User: A phenylalanine sits amid a helical patch of my target, a DUF3077 domain-containing protein from Rhizobium. How does this nanobody meet it?

Target: MNQLRLRVAIASRWRISPANCGDVFAAPNQRCQSMTDNTTADTDNEQQRLADLAEIGDVDLSQFVPGTFGCHEAMHTASLMLDMTDDHLLQHPAILADPEFYRLAGNVHEALFALYQAIGEKHLAD

Starting nanobody: QVQLQESGGGLVQAGGSLRLSCAASGYTGSFRYAGWYRQAPGKEREFVAAINRFGSTDYADSVKGRFTISRDNAKNTVYLQMNSLKPEDTAVYYCAALEYSGKWSVYWGQGTQVTVSS

Co-folded model of the target and the binder:
Amino acid sequence: MNQLRLRVAIASRWRISPANCGDVFAAPNQRCQSMTDNTTADTDNEQQRLADLAEIGDVDLSQFVPGTFGCHEAMHTASLMLDMTDDHLLQHPAILADPEFYRLAGNVHEALFALYQAIGEKHLAD
Amino acid sequence: QVQLQESGGGLVQAGGSLRLSCAASGYTGSFRYAGWYRQAPGKEREFVAAINRFGSTDYADSVKGRFTISRDNAKNTVYLQMNSLKPEDTAVYYCAALEYSGKWSVYWGQGTQVTVSS
Repeated sequence: MNQLRLRVAIASRWRISPANCGDVFAAPNQRCQSMTDNTTADTDNEQQRLADLAEIGDVDLSQFVPGTFGCHEAMHTASLMLDMTDDHLLQHPAILADPEFYRLAGNVHEALFALYQAIGEKHLAD
Repeated sequence: QVQLQESGGGLVQAGGSLRLSCAASGYTGSFRYAGWYRQAPGKEREFVAAINRFGSTDYADSVKGRFTISRDNAKNTVYLQMNSLKPEDTAVYYCAALEYSGKWSVYWGQGTQVTVSS
């Protein structure tokens, strides 16, 4: 319960602060959980990102960079996904009852938290 | 063509209230995201408040507890209720809306002046 309550307490404000971003391990660029060949997976992910970017067509991307209204919506959405994961997965009896489900749900929450922090660090630095 | 029109700005004494409206035309659905920014003379445009299509809100710290954003999807209108106004709230207030309808689009209004006198 302590780890979950701490994450909920942090999420209730959804602020980006130096303490949250200044953790010694606060390196969203570091994928600490993967033990596979990350070079190939990173290359495939980047190729998919560029393909997805091309697919969205004629979008004024200047409206979506950090500091803009478009990026603000992304940050707000990430905070809601954290709330939903915490309230509806990590607190769910079916998840709590199974150690594997709980571990996997925790990994999803950690990744969403890292995403939220990464967005907020750039978006609020303007 | 989608157009956003702000109204409700004006001159008000400190401690007073105003309600801004942003009406959308040329669009019949609900915007995915809508919000308010403001710009004081000589300053950069800053975030004030936002609301998504499900009613979840976000506010700048400087206005939290004093301002309330809301929306009426039937009228395609977004509101900003501004209470306990301070001279520091003096700015041009801009409505913004974001939508995905085959393409990502961001729309901005022309702005409405709010002036809070001491």

Reply: That residue is F69, numbering each chain sequentially rather than by an antibody scheme. The binder surrounds it with Y33, Y37, A96, L98 and W108. Nearby lie the target's Q63 and F64 on one side, and H72, E73, H76, T77 and L80 on the other. All structures and outcomes here are computed, not measured, and may be mistaken. Each round is compared with the parent, the best design up to then.

User: Does R53S in the binder weaken binding?

Reply: No, it is predicted to strengthen it. Neither arginine nor serine at this CDR2 position keeps a steady hold on the target, although the binder's W104 gains contact with target I56. Local contacts do not explain the improvement. S53 is carried forward.

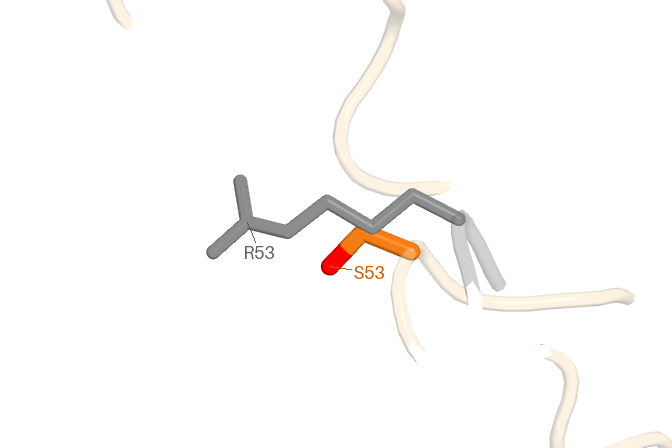
R53S, with the old side chain gray and the new one orange; target residues, blue in these close-ups, are too distant to be drawn. Here and below, any dashes link polar atoms that lie close in one sampled model; only those that persist from model to model count as bonds in the text.

User: Evaluate A96Q: better binder, worse binder, or equivalent?

Reply: A much worse binder, as modelled. A96 in CDR3 rests against target F69, and with glutamine the complex has no reliable arrangement. A longer, polar side chain probably cannot fit where a methyl group meets the ring.

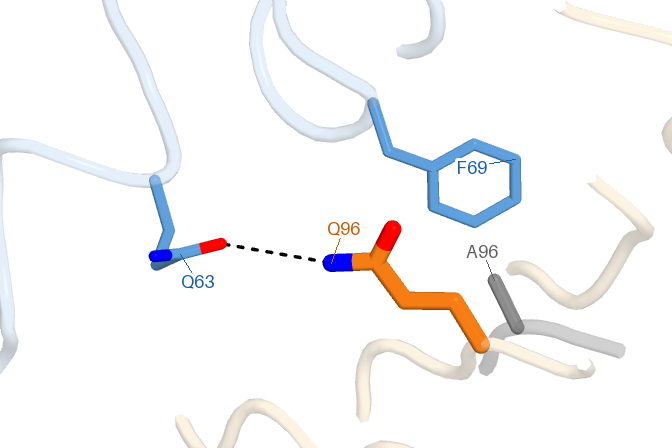
A96Q with target Q63 and F69.

User: Does binding survive Y33K, D58P and A96Y intact?

Reply: No, predicted binding weakens sharply. In the parent, CDR1's Y33 touches target F69, H72, E73 and H76 and hydrogen-bonds to H76. The binder's D58, in CDR2, hydrogen-bonds to target H72 and touches H76, while A96 meets F69. The variant finds no dependable placement, and the blame cannot be divided among its substitutions.

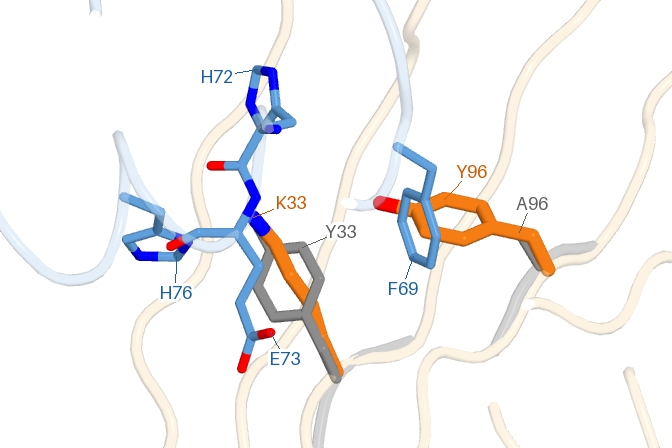
Y33K and A96Y laid onto the parent's pose, with target F69, H72, E73 and H76.

User: What happens to affinity when A96E is introduced?

Reply: Predicted affinity falls steeply. Alanine's contact with target F69 gives way to an uncertain binding mode. Glutamate is about as long as glutamine and adds a charge that is costly to bury, so this spot seems to need something small and nonpolar.

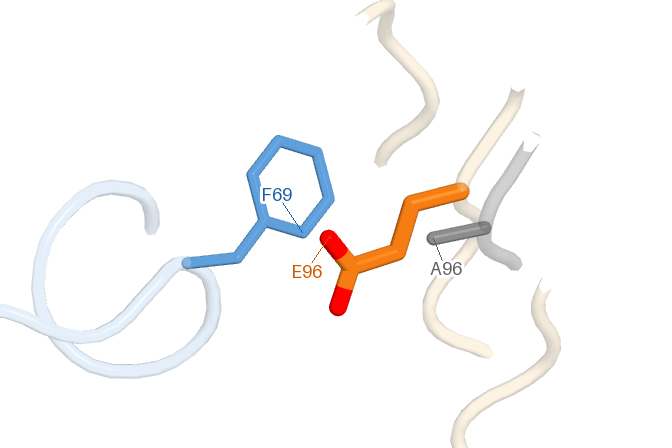
A96E beside target F69.

User: Does Y33R weaken binding?

Reply: Yes, greatly, in the prediction, and no convincing complex forms. Arginine could in principle pair with target E73, but it apparently cannot replace a ring that spans F69 to H76 and hydrogen-bonds to the latter.

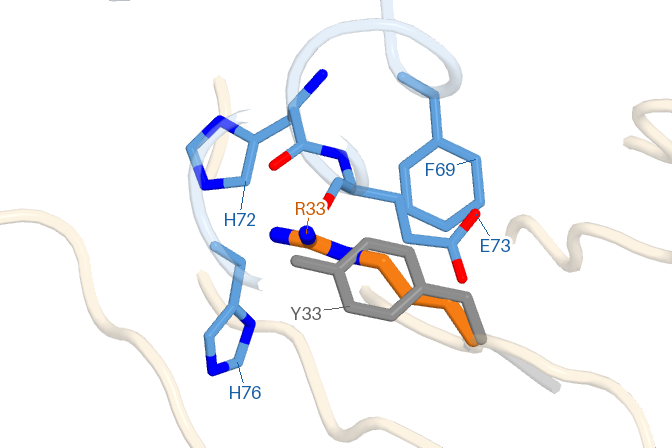
Y33R laid onto the parent's pose, with target F69, H72, E73 and H76.

User: Is L98F better, worse, or equivalent?

Reply: Worse, by the calculation. L98 in CDR3 bridges target F64 and F69. Phenylalanine keeps F69 but trades F64 for E73. Being hydrophobic is evidently not enough, and leucine's shape may suit the space between the target's rings better.

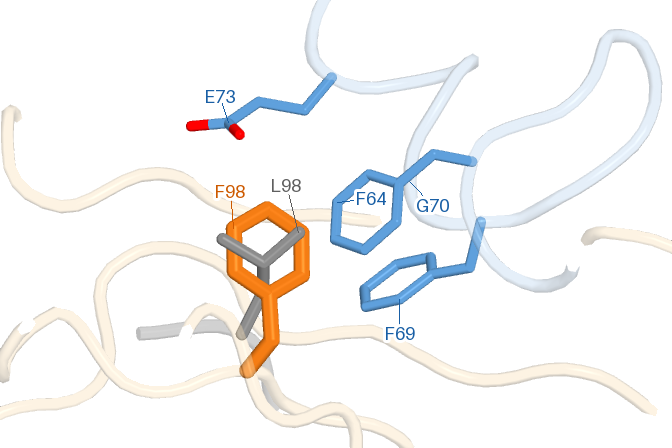
L98F with target F64, F69, G70 and E73.

User: Does binding survive L98T intact?

Reply: No, it is expected to weaken. Threonine touches target F69 and E73 and hydrogen-bonds to E73, but loses F64, and the binder's R32 no longer lies against E73. Both replacements for leucine give up F64, suggesting that this contact matters more than a new polar bond.

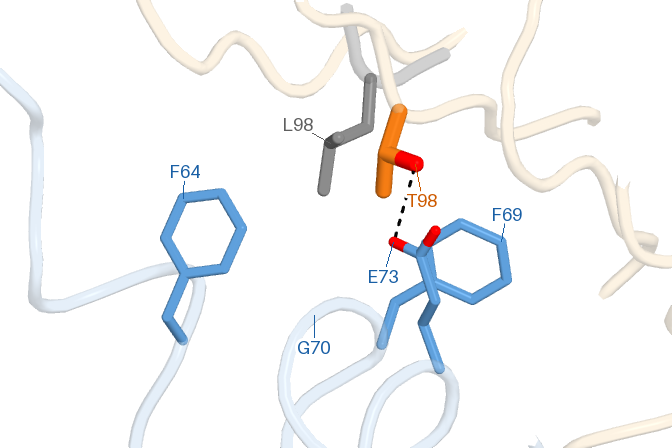
L98T with target F64, F69, G70 and E73.

User: What happens to affinity with N52H?

Reply: Computed affinity rises. N52 in CDR2 only grazes target H76 and L80, whereas histidine hydrogen-bonds to E73 and T77 and presses against E73 and L80. The binder's D58 also gains contact with target I10 and a hydrogen bond to the backbone of A11. The polar ring plausibly fills underused space on this partly polar helix face. H52 joins S53 in the parent.

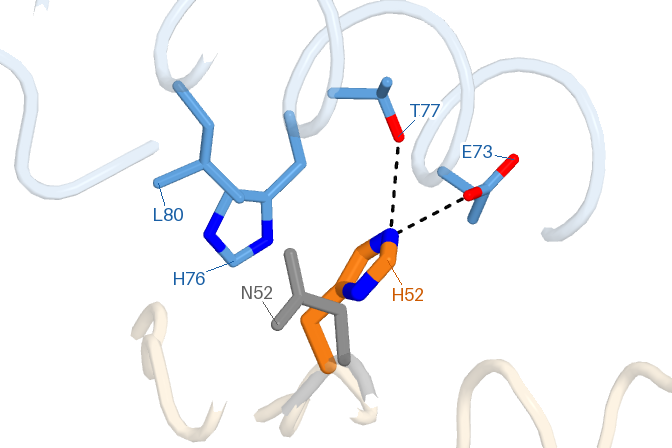
N52H with target E73, H76, T77 and L80.

User: Do Y33W, A97S and V106L together weaken binding?

Reply: Yes, the predicted loss is large. The parent has Y33 across the target helix, with CDR3's A97 brushing target F69 and V106 against Q63 and F64. The variant cannot be placed with confidence. Extra bulk at 33 or 106 could be responsible, but this round isolates neither.

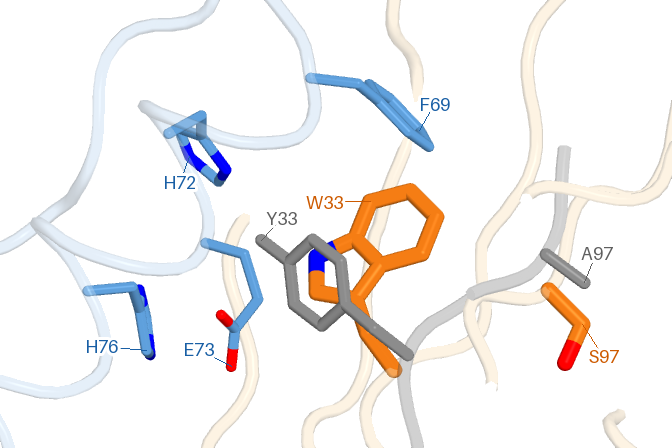
Y33W and A97S with target F69, H72, E73 and H76.

User: How does R32Y compare with the parent?

Reply: Equivalent, as modelled. R32 in CDR1 forms a salt bridge with target E73, and tyrosine stays against that glutamate with a hydrogen bond instead. The binder's H52 loses its packing against E73, and its D58 lets go of target I10 and A11. The charge pair looks replaceable, but the parent keeps R32.

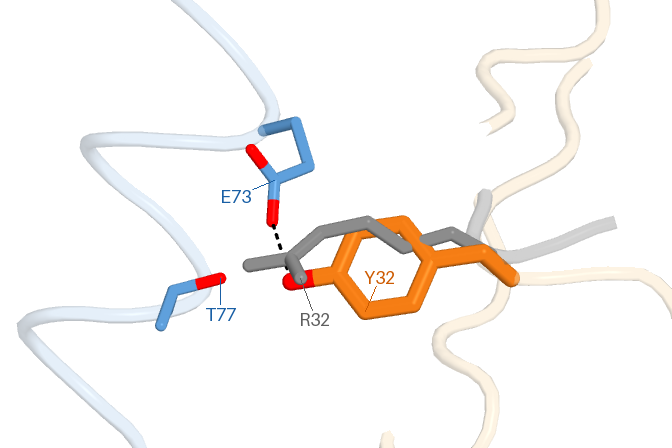
R32Y with target E73 and T77.

User: Does binding survive R32Y, Y33F and Y59H intact?

Reply: No, it weakens greatly in the prediction. F33 keeps tyrosine's ring contacts but lacks the hydroxyl that bonds to target H76. Y32 touches target E73 without bonding to it, and binder H52 shifts its packing from E73 to H76. In CDR2, Y59 skims target A9, while H59 has no lasting contact. Since R32Y alone looks neutral, the missing hydroxyl is a reasonable suspect, though Y59H or the combination could also matter.

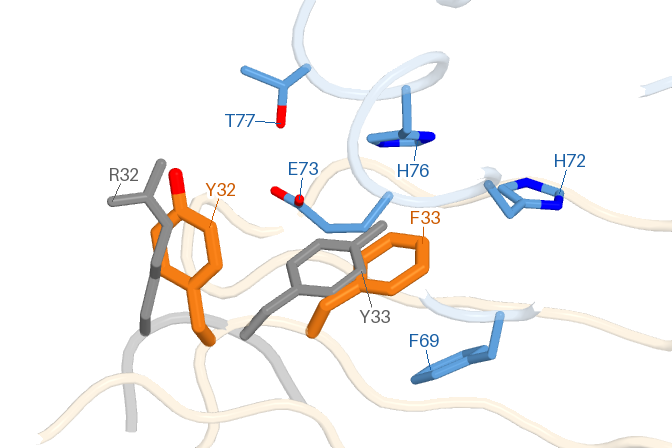
Y33F and R32Y with target F69, H72, E73, H76 and T77.

User: What does G35A do to affinity?

Reply: Predicted affinity holds steady. G35 in CDR1 hardly reaches target F69. Alanine makes proper contact, and the binder's V106 now meets that ring too. There appears to be room for a methyl group but no clear benefit, so G35 stays.

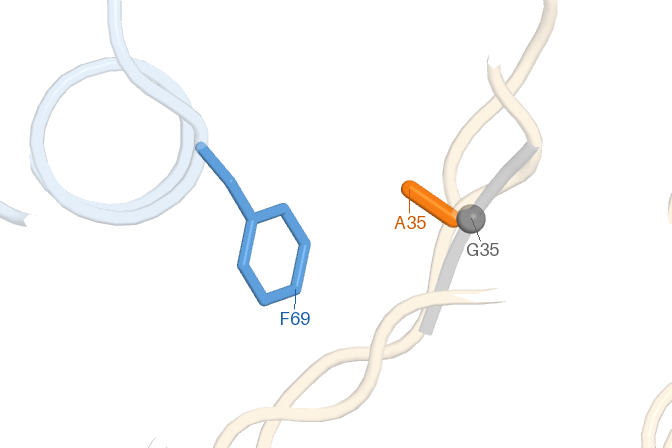
G35A beside target F69.

User: Does V106L alone weaken binding?

Reply: Yes, by a wide computed margin. Valine lies against target Q63 and F64, while leucine meets Q63 and F69, and the binder shifts. Its L98 loses F69, and its D58 loses target I10 and A11. One extra carbon seems to upset the hydrophobic cluster, which might also account for the earlier combination containing V106L.

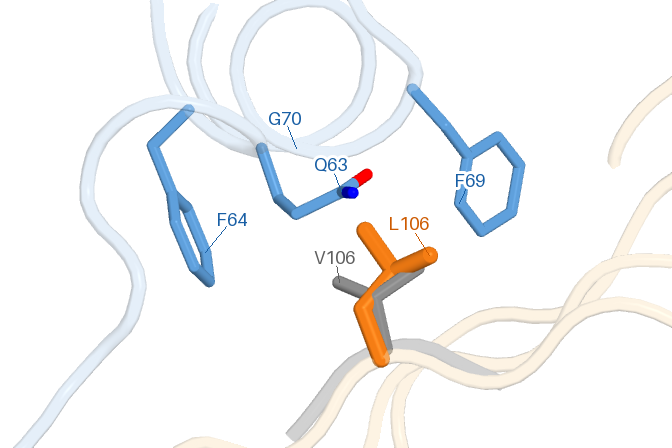
V106L with target Q63, F64, F69 and G70.

User: Evaluate R32L: better, worse, or equivalent?

Reply: Equivalent, by prediction. Leucine gives up the salt bridge and scarcely reaches target E73. With arginine, tyrosine and leucine all faring alike, this pairing probably contributes little, perhaps because water competes for it. The parent is unchanged.

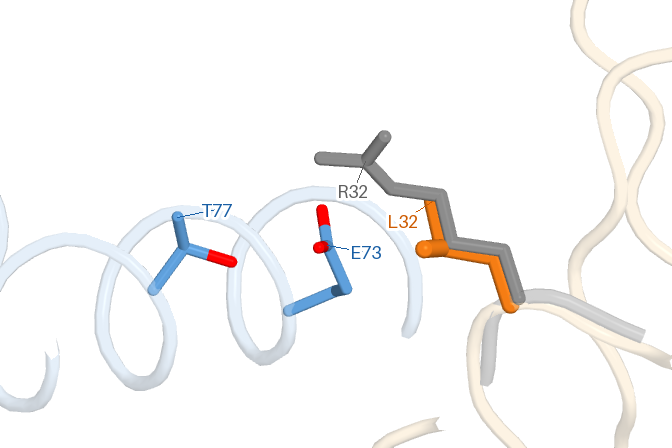
R32L with target E73 and T77.

User: Does binding survive Y33I intact?

Reply: No, modelled binding drops sharply, leaving no trustworthy pose. Isoleucine offers neither tyrosine's flat face along target F69, H72 and E73 nor its hydrogen bond to H76. Like arginine, it points to a need for tyrosine's particular mix of shape and polarity.

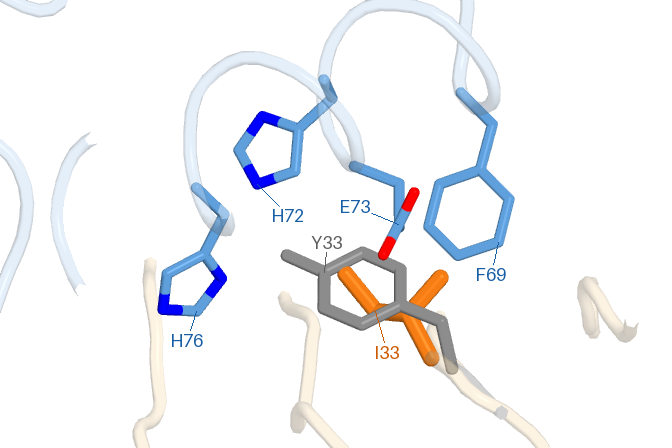
Y33I with target F69, H72, E73 and H76.

User: What happens to affinity with F54P, S56L and T57N?

Reply: Expected affinity falls a long way, and the complex is left uncertain. In the parent's CDR2, F54 and S56 lean on target L80, S56 hydrogen-bonds to H76, and T57 lightly touches A11 and H76. Losing the ring, losing the hydroxyl or bending the loop with proline could each hurt, and they cannot be separated here.

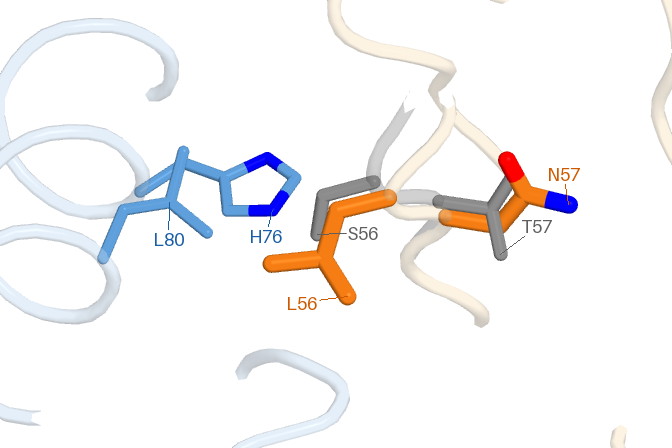
S56L and T57N with target H76 and L80.

User: Do R32Y, G102P and K103R weaken binding?

Reply: No, they are predicted to strengthen it. Y32 replaces the salt bridge to target E73 with a hydrogen bond. In CDR3, neither G102 nor P102 holds the target steadily, and R103 keeps lysine's hydrogen bond to the backbone of target D58. Binder Y33 loses target H72, and binder H52 loses its packing against E73. These contacts do not explain the gain. Proline might steady the loop, but neither CDR3 substitution is tested alone. All three enter the parent.

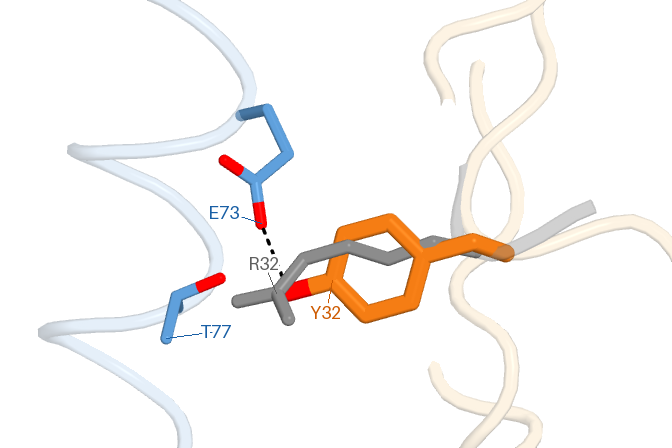
R32Y with target E73 and T77, the old binder laid onto the new pose.

User: Is F31L better, worse, or equivalent?

Reply: Equivalent in the model. Neither side chain at this CDR1 position engages the target consistently. The binder's framework W108 loses its hydrogen bond to target Q63 without evident cost. F31 is retained.

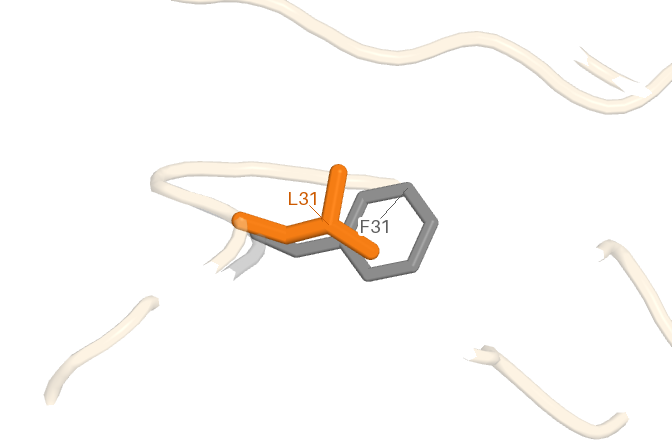
F31L, with no target residue near enough to be drawn.

User: Which design is best overall?

Reply: The one carrying R32Y, N52H, R53S, G102P and K103R. It is predicted to bind far better than the starting nanobody, with moderate confidence in its interface.

Final design: QVQLQESGGGLVQAGGSLRLSCAASGYTGSFYYAGWYRQAPGKEREFVAAIHSFGSTDYADSVKGRFTISRDNAKNTVYLQMNSLKPEDTAVYYCAALEYSPRWSVYWGQGTQVTVSS

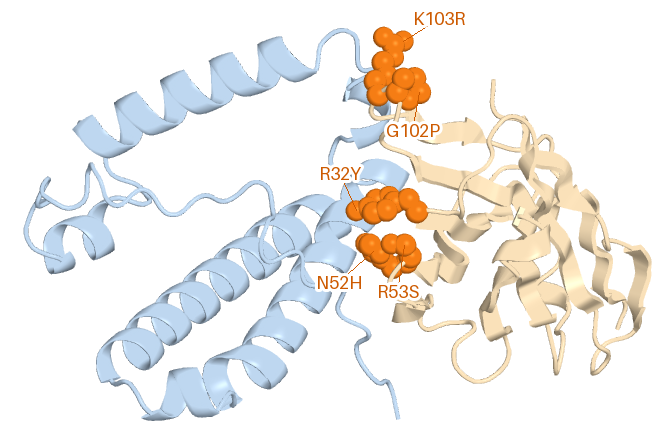
The whole final complex, target pale blue and binder pale orange, with side chains that differ from the start as orange spheres.

User: What does this target want from a binder?

Reply: The predictions favor a closely fitted hydrophobic cluster around target F64 and F69. That means a small alanine at binder position 96, leucine at 98 and valine at 106. Binder Y37, W104 and W108 complete the cluster, though they are never varied.

Along the target helix, they favor side chains that both pack and hydrogen-bond: tyrosine at binder position 33, bonding to H76, and histidine at 52, bonding to E73 and T77. Binder F54, S56 and D58 meet target L80, H76 and H72 respectively, but are changed only in combinations. Binder positions 31 and 32 look tolerant, and 35 accepts alanine. Serine at 53 and the grouping of Y32, P102 and R103 are favored for reasons the contacts leave open.

The changes to avoid, on these predictions, are replacing Y33, putting long polar or charged side chains at 96, and giving up contact with target F64 from 98 or 106, even in exchange for a new hydrogen bond.